Designing a minibinder against YhbY

The target is the ribosome assembly RNA-binding protein YhbY from Bacillota.

Target sequence: MMLTKKEKNQLKKAATNLKPVVLIGKDGITQNVIQSIQQVIKKQELIKISILKTYSGLEKEELAELLASVTSSEVVFIIGRTIILYKKNKEINAYGTN

Starting binder sequence: SEEEEIFWAILRFLIRLLRKAKEGDGEEAEKLLKNAKRALSLLYTIKDRSEVIKKVKEVMDKPKSIEEAIDEALEILEEAEKNQ

Co-folded model of the target and the binder:
Amino acid sequence: MMLTKKEKNQLKKAATNLKPVVLIGKDGITQNVIQSIQQVIKKQELIKISILKTYSGLEKEELAELLASVTSSEVVFIIGRTIILYKKNKEINAYGTN
Amino acid sequence: SEEEEIFWAILRFLIRLLRKAKEGDGEEAEKLLKNAKRALSLLYTIKDRSEVIKKVKEVMDKPKSIEEAIDEALEILEEAEKNQ
Repeated sequence: MMLTKKEKNQLKKAATNLKPVVLIGKDGITQNVIQSIQQVIKKQELIKISILKTYSGLEKEELAELLASVTSSEVVFIIGRTIILYKKNKEINAYGTN
Repeated sequence: SEEEEIFWAILRFLIRLLRKAKEGDGEEAEKLLKNAKRALSLLYTIKDRSEVIKKVKEVMDKPKSIEEAIDEALEILEEAEKNQ
């Protein structure tokens, strides 16, 4: 699935008021973190992930790419220490993407 | 299995990082190699007994050069992906 520029822009605006659902800290990316993202994104489709200052692993661009890969989702945008991921659930499609 | 699928996803990500590092200049290549080592550490936490990961670690821990480390690591990783 590939988001258009228009879809990314709409999702970016929708994500502004989202509360982070996952925090990535000193333990980094664990199997539990990946599973939590997979479960939440399935229902919420658009989620916010915060990178805590205690995290010392991958730089945020590479981290976002990895998280998207292992959760089969797409990176909508990255700002500051925040990553926005999107995965369409065909039965929900709350954001109306193709 | 789910653990197996996560392992291969991270391994493919590691391959992409190393390919980028191979095409970058020296400063960019060194930065991407540091990120590759961090991804490799993550693979250890998932499968600490993988022969593929052990071989890649050996190559990256004692390289004769950054370019040789990248080439040798890619050879090992790409062969593992091909035989998946």

Nothing here comes from an assay: every structure and every effect on binding is a model's prediction.

1. What is the expected effect of the binder edit R38I on binding? Result: it is expected to enhance binding. In the starting design, Arg38 on the binder's second helix lies against the target's Gly57 and Leu58 and hydrogen bonds to the Gly57 backbone. Isoleucine gives up that bond but still rests on both loop residues, which suggests that a compact nonpolar side chain suits this spot better than a long charged one. This design becomes the incumbent, the best so far and the base for the next edit.

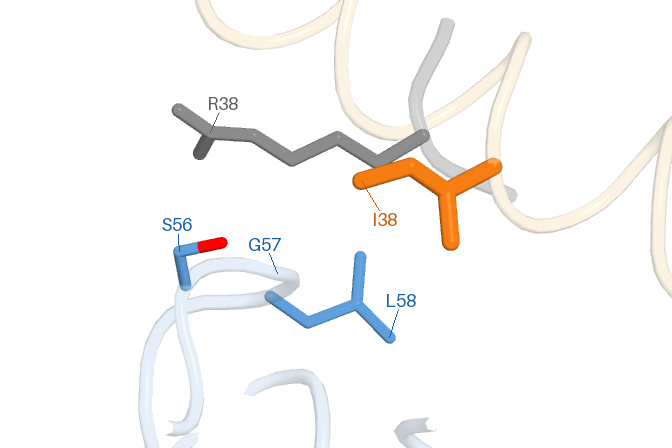
R38I beside the target's Ser56, Gly57 and Leu58, with the old side chain in gray, the new one in orange and target residues in blue. Dashes in these pictures mark polar contacts in a single prediction; the text follows the consensus of the predictions, so the two can differ.

2. Should you worry about what I10Q does to binding? Result: yes, binding is predicted to worsen greatly. Ile10, on the binder's first helix, sits against the target's Val70. With glutamine there, the model cannot place the binder reliably, so there are no new contacts to read. A polar amide is probably a poor partner for this hydrophobic surface. The incumbent stays.

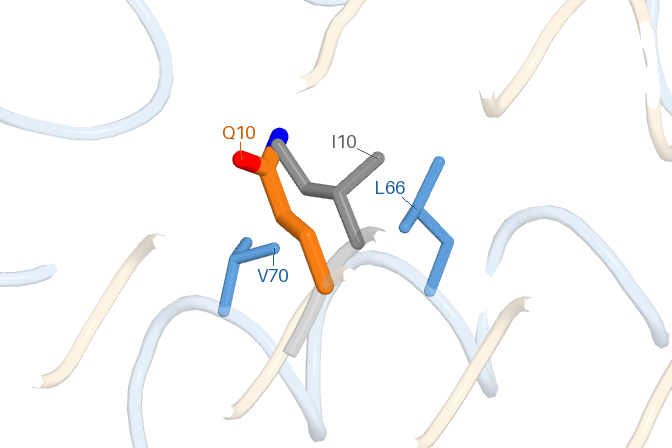
I10Q with the target's Leu66 and Val70.

3. How would you characterise the effect of F13N on binding? Result: very unfavourable, as predicted binding suffers badly. From the binder's first helix, Phe13 spreads over the target's Leu58, Glu62, Glu65 and Leu66. The asparagine design yields no trustworthy bound arrangement. A small polar side chain presumably cannot cover the leucines and the glutamates' carbon stems as the ring does. The edit is dropped.

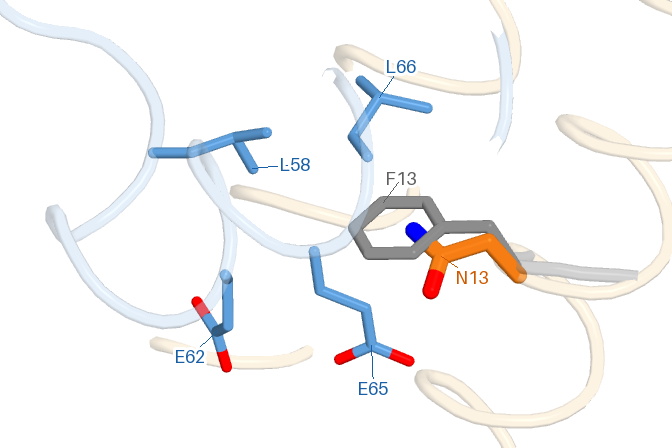
F13N, laid onto the earlier design's pose, with the target's Leu58, Glu62, Glu65 and Leu66.

4. In short, what should R16V do to binding? Result: it is expected to diminish binding. Arg16, on the binder's first helix, forms a salt bridge with the target's Glu65, whereas the short, uncharged valine finds no lasting partner. The binder's Phe13 also loses touch with the target's Leu58, as does its Lys31 with Glu59. The missing charge pair is a likely cause, and the incumbent keeps Arg16.

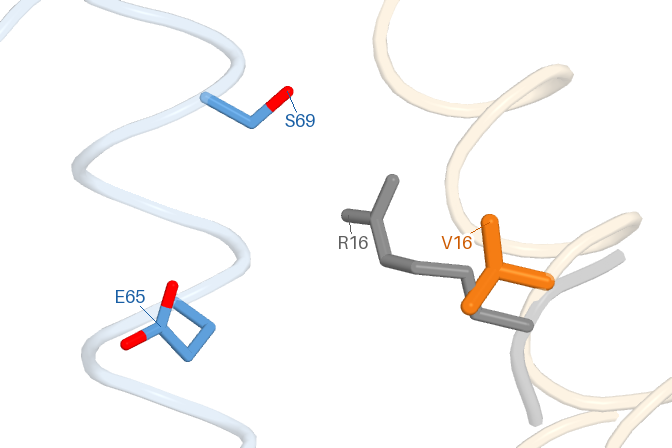
R16V with the target's Glu65 and Ser69.

5. Is K20R a cause for concern? Result: no, it is predicted to enhance binding. Lys20, a turn beyond Arg16 on the binder's first helix, only grazes the target's Glu65, while arginine forms a salt bridge with it. Both side chains are positive, so the gain probably comes from arginine's longer reach and its flat guanidinium group, which pairs well with a carboxylate. The incumbent is now R38I+K20R.

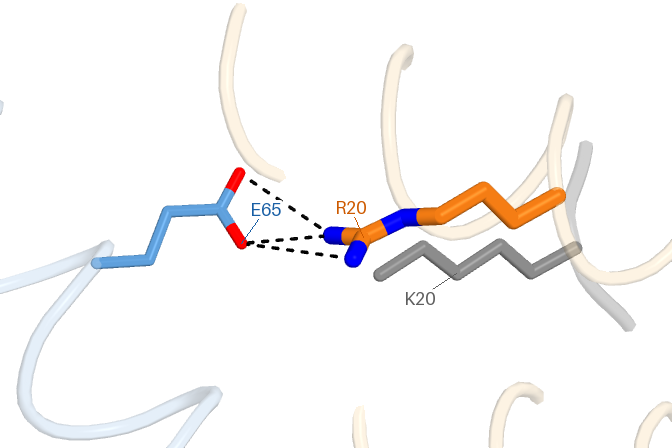
K20R with the target's Glu65.

6. How would you describe the effect of E3Q? Result: neutral, with predicted binding essentially unaltered. Glu3, near the start of the binder's first helix, just brushes the target's Gln31, and glutamine does the same. Charge seems to matter little at so marginal a contact. The edit is not kept.

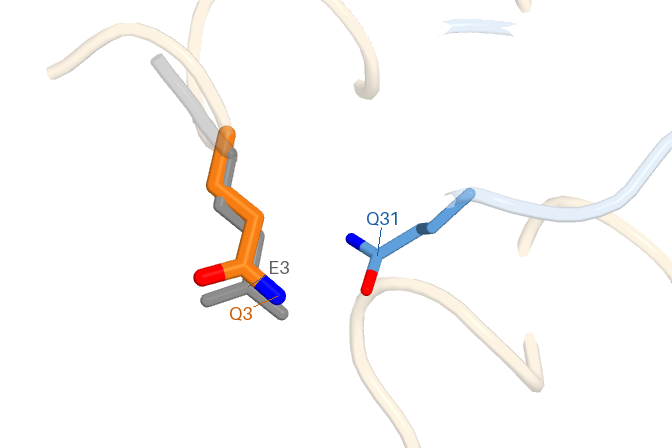
E3Q with the target's Gln31.

7. What effect on binding do you expect from K31R? Result: it is expected to enhance binding greatly. Lys31, on the binder's second helix, hardly reaches the target's Glu59. Arginine lies along that loop residue and forms salt bridges with both it and Glu62. Nearby, the binder's Asn35 gains a hydrogen bond to the Glu59 backbone and a contact with Glu62, although its Phe13 parts from the target's Leu58. Arginine appears to tie this acidic patch to the second helix. The incumbent becomes R38I+K20R+K31R.

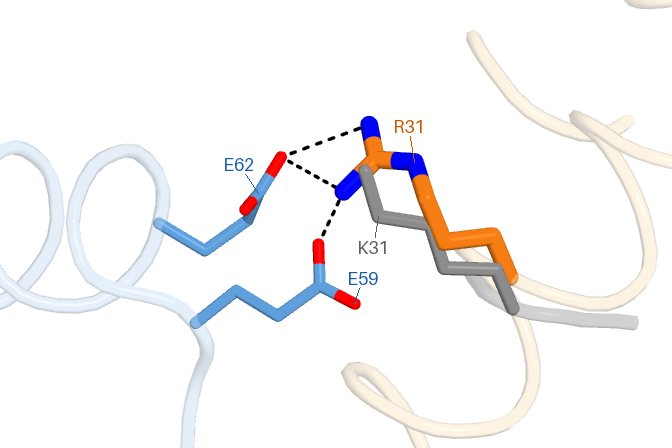
K31R with the target's Glu59 and Glu62.

8. Should you worry about what S50N does to binding? Result: no, it seems to leave predicted binding alone. Position 50 lies in a binder loop, where neither serine nor asparagine holds on to the target. Elsewhere, the binder's Phe13 regains the target's Leu58 while its Ile46 loses Gln31, with no evident net effect. The incumbent stands.

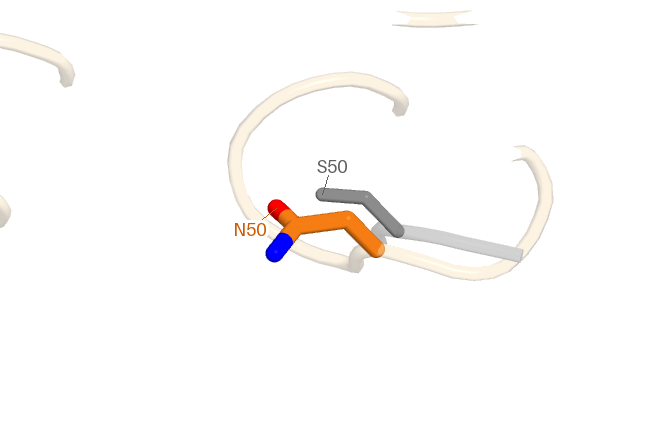
S50N, with no target residue close enough to draw.

9. How would you characterise the effect of K55R? Result: neutral, as modelled binding is about the same. Lys55 sits on the binder's third helix and has no persistent contact with the target, nor does its replacement. Swapping lysine for arginine apparently helps only where a partner is within reach. Lys55 stays.

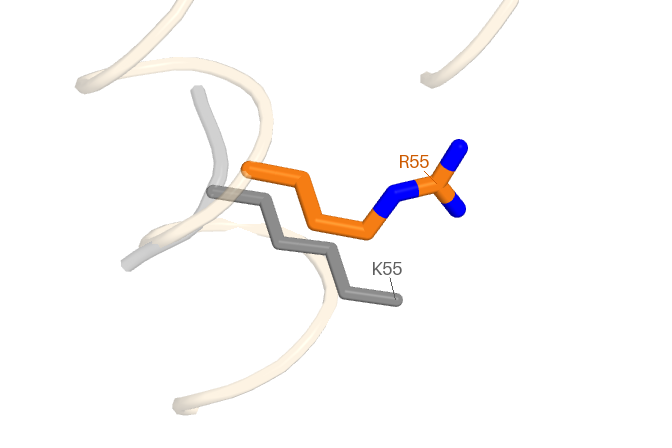
K55R, with no target residue near enough to show.

10. Briefly, what should D61E do to binding? Result: it is expected to have no real effect. Asp61 is also on the binder's third helix. Glutamate keeps the charge and adds a little length, but neither residue engages the target. The incumbent is unchanged.

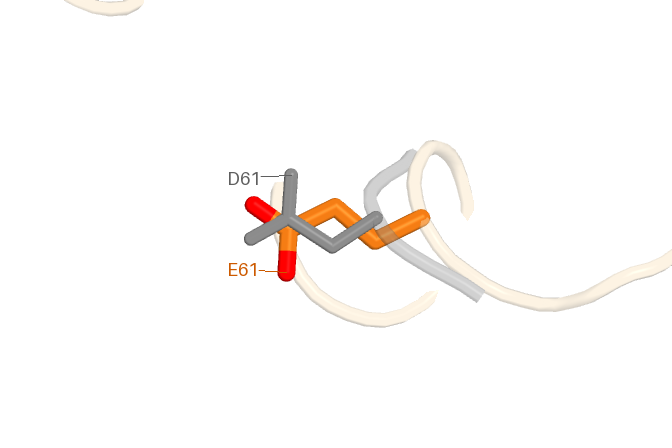
D61E, with no target residue in drawing range.

11. Is F13Y a cause for concern? Result: yes, binding is predicted to worsen sharply. In the incumbent, Phe13 rests on the target's Glu62, Glu65 and Leu66. Tyrosine still lies against Glu65 and Leu66 and hydrogen bonds to the Glu62 backbone. However, the binder loses the Arg16 salt bridge to Glu65, the packing of Arg31 against Glu59 and the Asn35 bond to the Glu59 backbone. Making room for the hydroxyl may disturb more than the new bond repays. Phe13 is retained.

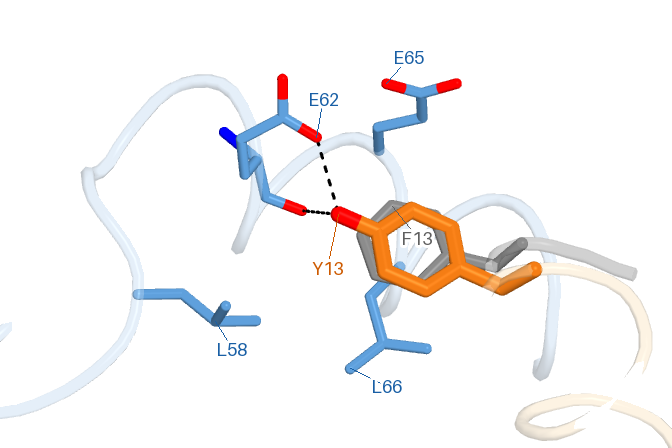
F13Y with the target's Leu58, Glu62, Glu65 and Leu66.

12. How would you judge the effect of E2Y on binding? Result: neutral, with little change in computed binding. Glu2, at the tip of the binder's first helix, skims the target's Gln35 and Gln38. Tyrosine settles against both and hydrogen bonds to Gln38. The contacts do not explain why this brings no gain, and the edit is not carried forward.

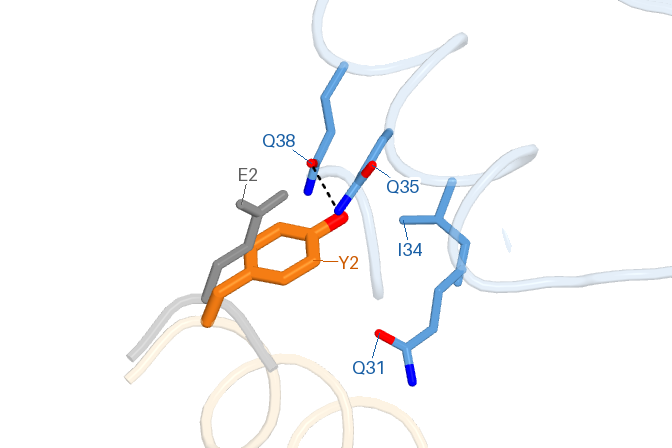
E2Y with the target's Gln31, Ile34, Gln35 and Gln38.

13. What is the expected effect of I6Q on binding? Result: it is expected to diminish binding greatly. Ile6, on the binder's first helix, makes a hydrophobic contact with the target's Ile34. Glutamine has only glancing contact with the target's Gln31, Ile34, Gln38 and Val70, and the binder's Asn35 loses its bond to the Glu59 backbone. As at position 10, a snug nonpolar fit seems to be what counts. The incumbent keeps Ile6.

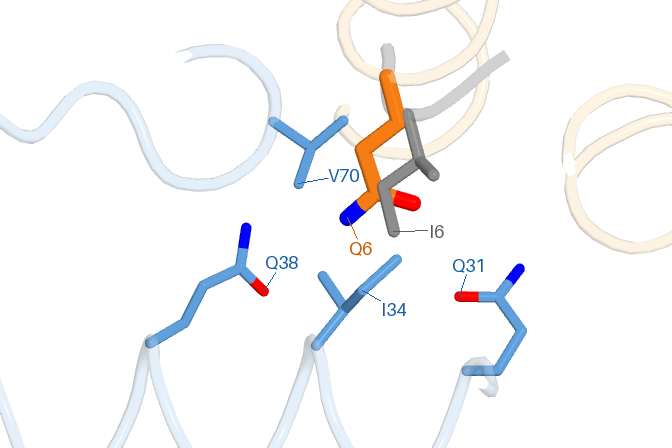
I6Q with the target's Gln31, Ile34, Gln38 and Val70.

14. Need you worry about N35H? Result: yes, binding is predicted to be much weaker. Asn35, on the binder's second helix, touches the target's Leu58 and Glu62 and hydrogen bonds to the Glu59 backbone. Histidine meets the same residues but lacks the bond. The binder's Arg31 also stops lying along Glu59 and its Ile46 leaves Gln31, though its Arg20 gains a salt bridge to Glu62. The bulkier ring probably cannot reproduce the small amide's fit against the loop. The edit is discarded.

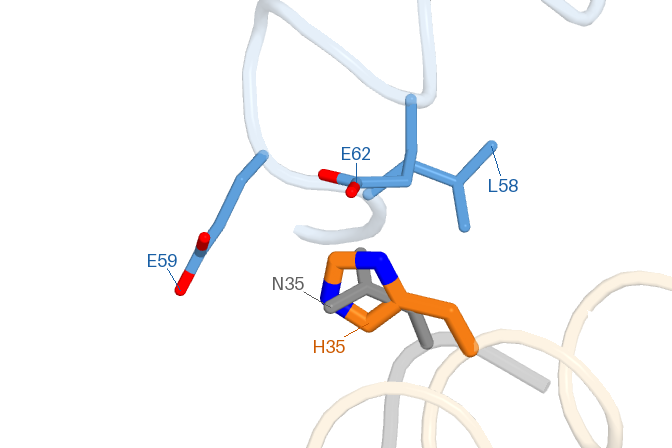
N35H with the target's Leu58, Glu59 and Glu62.

15. How would you characterise the effect of R16Y? Result: very unfavourable, with a large loss in predicted binding. In the incumbent, Arg16 pairs with the target's Glu65 and hydrogen bonds to Ser69. Tyrosine holds neither, and a new salt bridge from the binder's Arg20 to the target's Glu62 does not make up the difference. Taken with the valine design, this suggests the position needs a long, positive side chain. The incumbent stays.

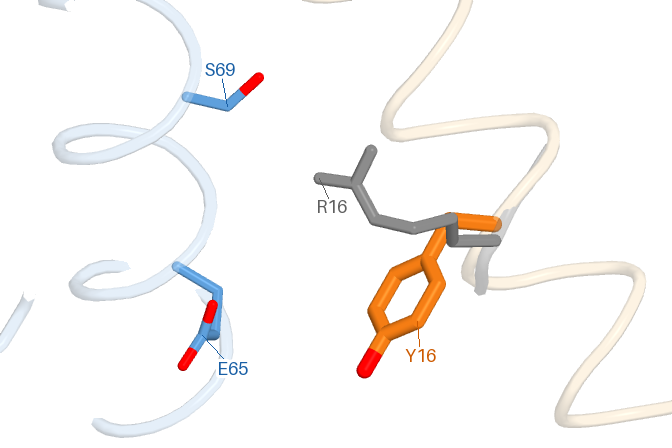
R16Y with the target's Glu65 and Ser69.

16. What do you expect E2I to do to binding? Result: it is expected to make almost no difference. Isoleucine turns the faint contacts of the binder's Glu2 with the target's Gln35 and Gln38 into closer packing against Gln35 alone. As with tyrosine, firmer contact from this end of the helix seems to add little. Glu2 remains.

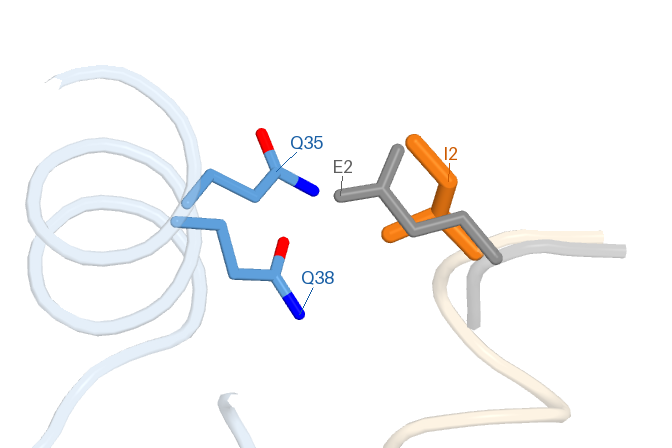
E2I with the target's Gln35 and Gln38.

17. Should L32K worry you? Result: yes, binding is predicted to worsen. At position 32 on the binder's second helix, leucine and lysine alike only graze the target's Glu62. The changes show up in neighbouring binder residues: Arg31 loses its salt bridge to Glu62, and Asn35 its bond to the Glu59 backbone. Another positive charge beside Arg31 may unsettle that arrangement, even near an acidic patch. The incumbent keeps Leu32.

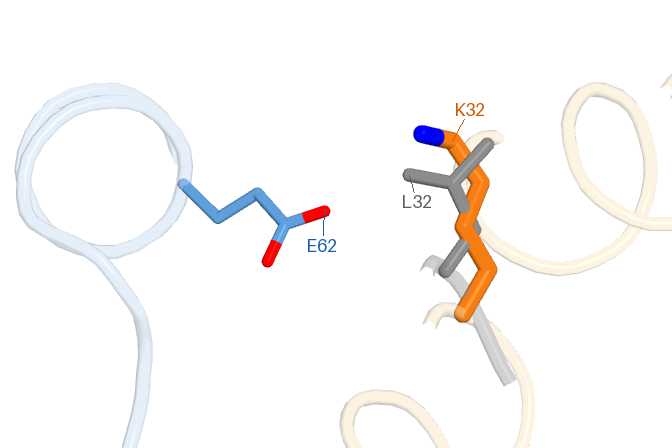
L32K with the target's Glu62.

18. How would you describe the effect of F13M? Result: very unfavourable, as modelled binding suffers heavily. Compared with the binder's Phe13, methionine keeps the target's Glu62 and Leu66 and trades Glu65 for Leu58. The binder also gains a hydrogen bond from Glu2 to Gln35, a contact from Leu17 to Glu62 and a salt bridge from Arg20 to Glu62. Yet its Ala9 and Ile10 come away from the target's Val70, and its Arg16 no longer bonds to Ser69. The first helix may sit differently without the rigid ring. The edit is dropped.

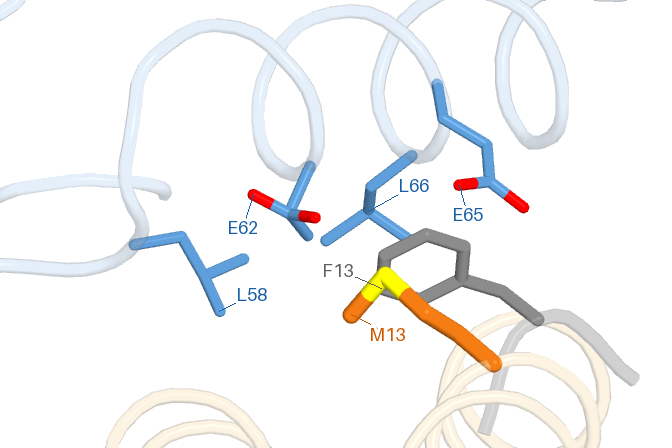
F13M with the target's Leu58, Glu62, Glu65 and Leu66.

19. What is the expected effect of R20F on binding? Result: it is expected to diminish binding greatly. The binder's Arg20 forms a salt bridge with the target's Glu65, while phenylalanine makes no stable contact. An uncharged ring has little to offer a carboxylate, which probably accounts for the loss. The incumbent stands.

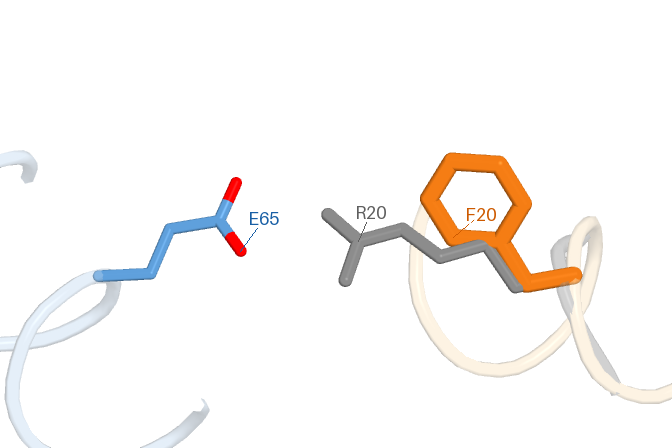
R20F with the target's Glu65.

The best design overall is R38I+K20R+K31R. It is predicted to bind far better than the start, and its interface is modelled with confidence.

Final binder sequence: SEEEEIFWAILRFLIRLLRRAKEGDGEEAERLLKNAKIALSLLYTIKDRSEVIKKVKEVMDKPKSIEEAIDEALEILEEAEKNQ

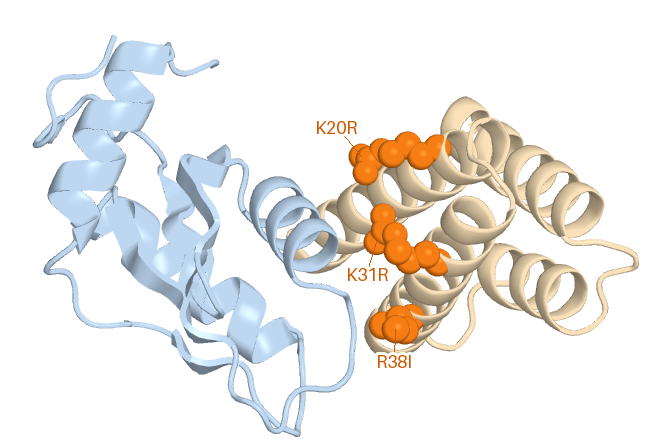
The whole final complex, with the target in pale blue, the binder in pale orange and the side chains changed by R38I+K20R+K31R as orange spheres.

Against YhbY, the predictions favour a nonpolar face on the binder's first helix: Ile6 against the target's Ile34, Ala9 against Val70, and Ile10 against Leu66 and Val70. The binder's Phe13 completes that face over Glu62, Glu65 and Leu66, and asparagine, tyrosine and methionine all fall far short of it.

For the target's acidic patch they favour arginines, at binder positions 16 and 20 for Glu65 and at 31 for Glu59 and Glu62. Along the target's loop from Gly57 to Glu59, they prefer the binder's small, hydrogen-bonding Asn35 and nonpolar Ile38. The binder's Leu42 and Ile46 extend the interface to the target's Ile29 and Gln31, though no design tests them.

The predictions argue against glutamine at binder positions 6 and 10, uncharged replacements at 16 and 20, histidine at 35 and lysine at 32. They show little to gain from the edits tried at positions 2, 3, 50, 55 and 61, and they do not reward new contacts that come at the expense of the hydrophobic face or the polar network beside it.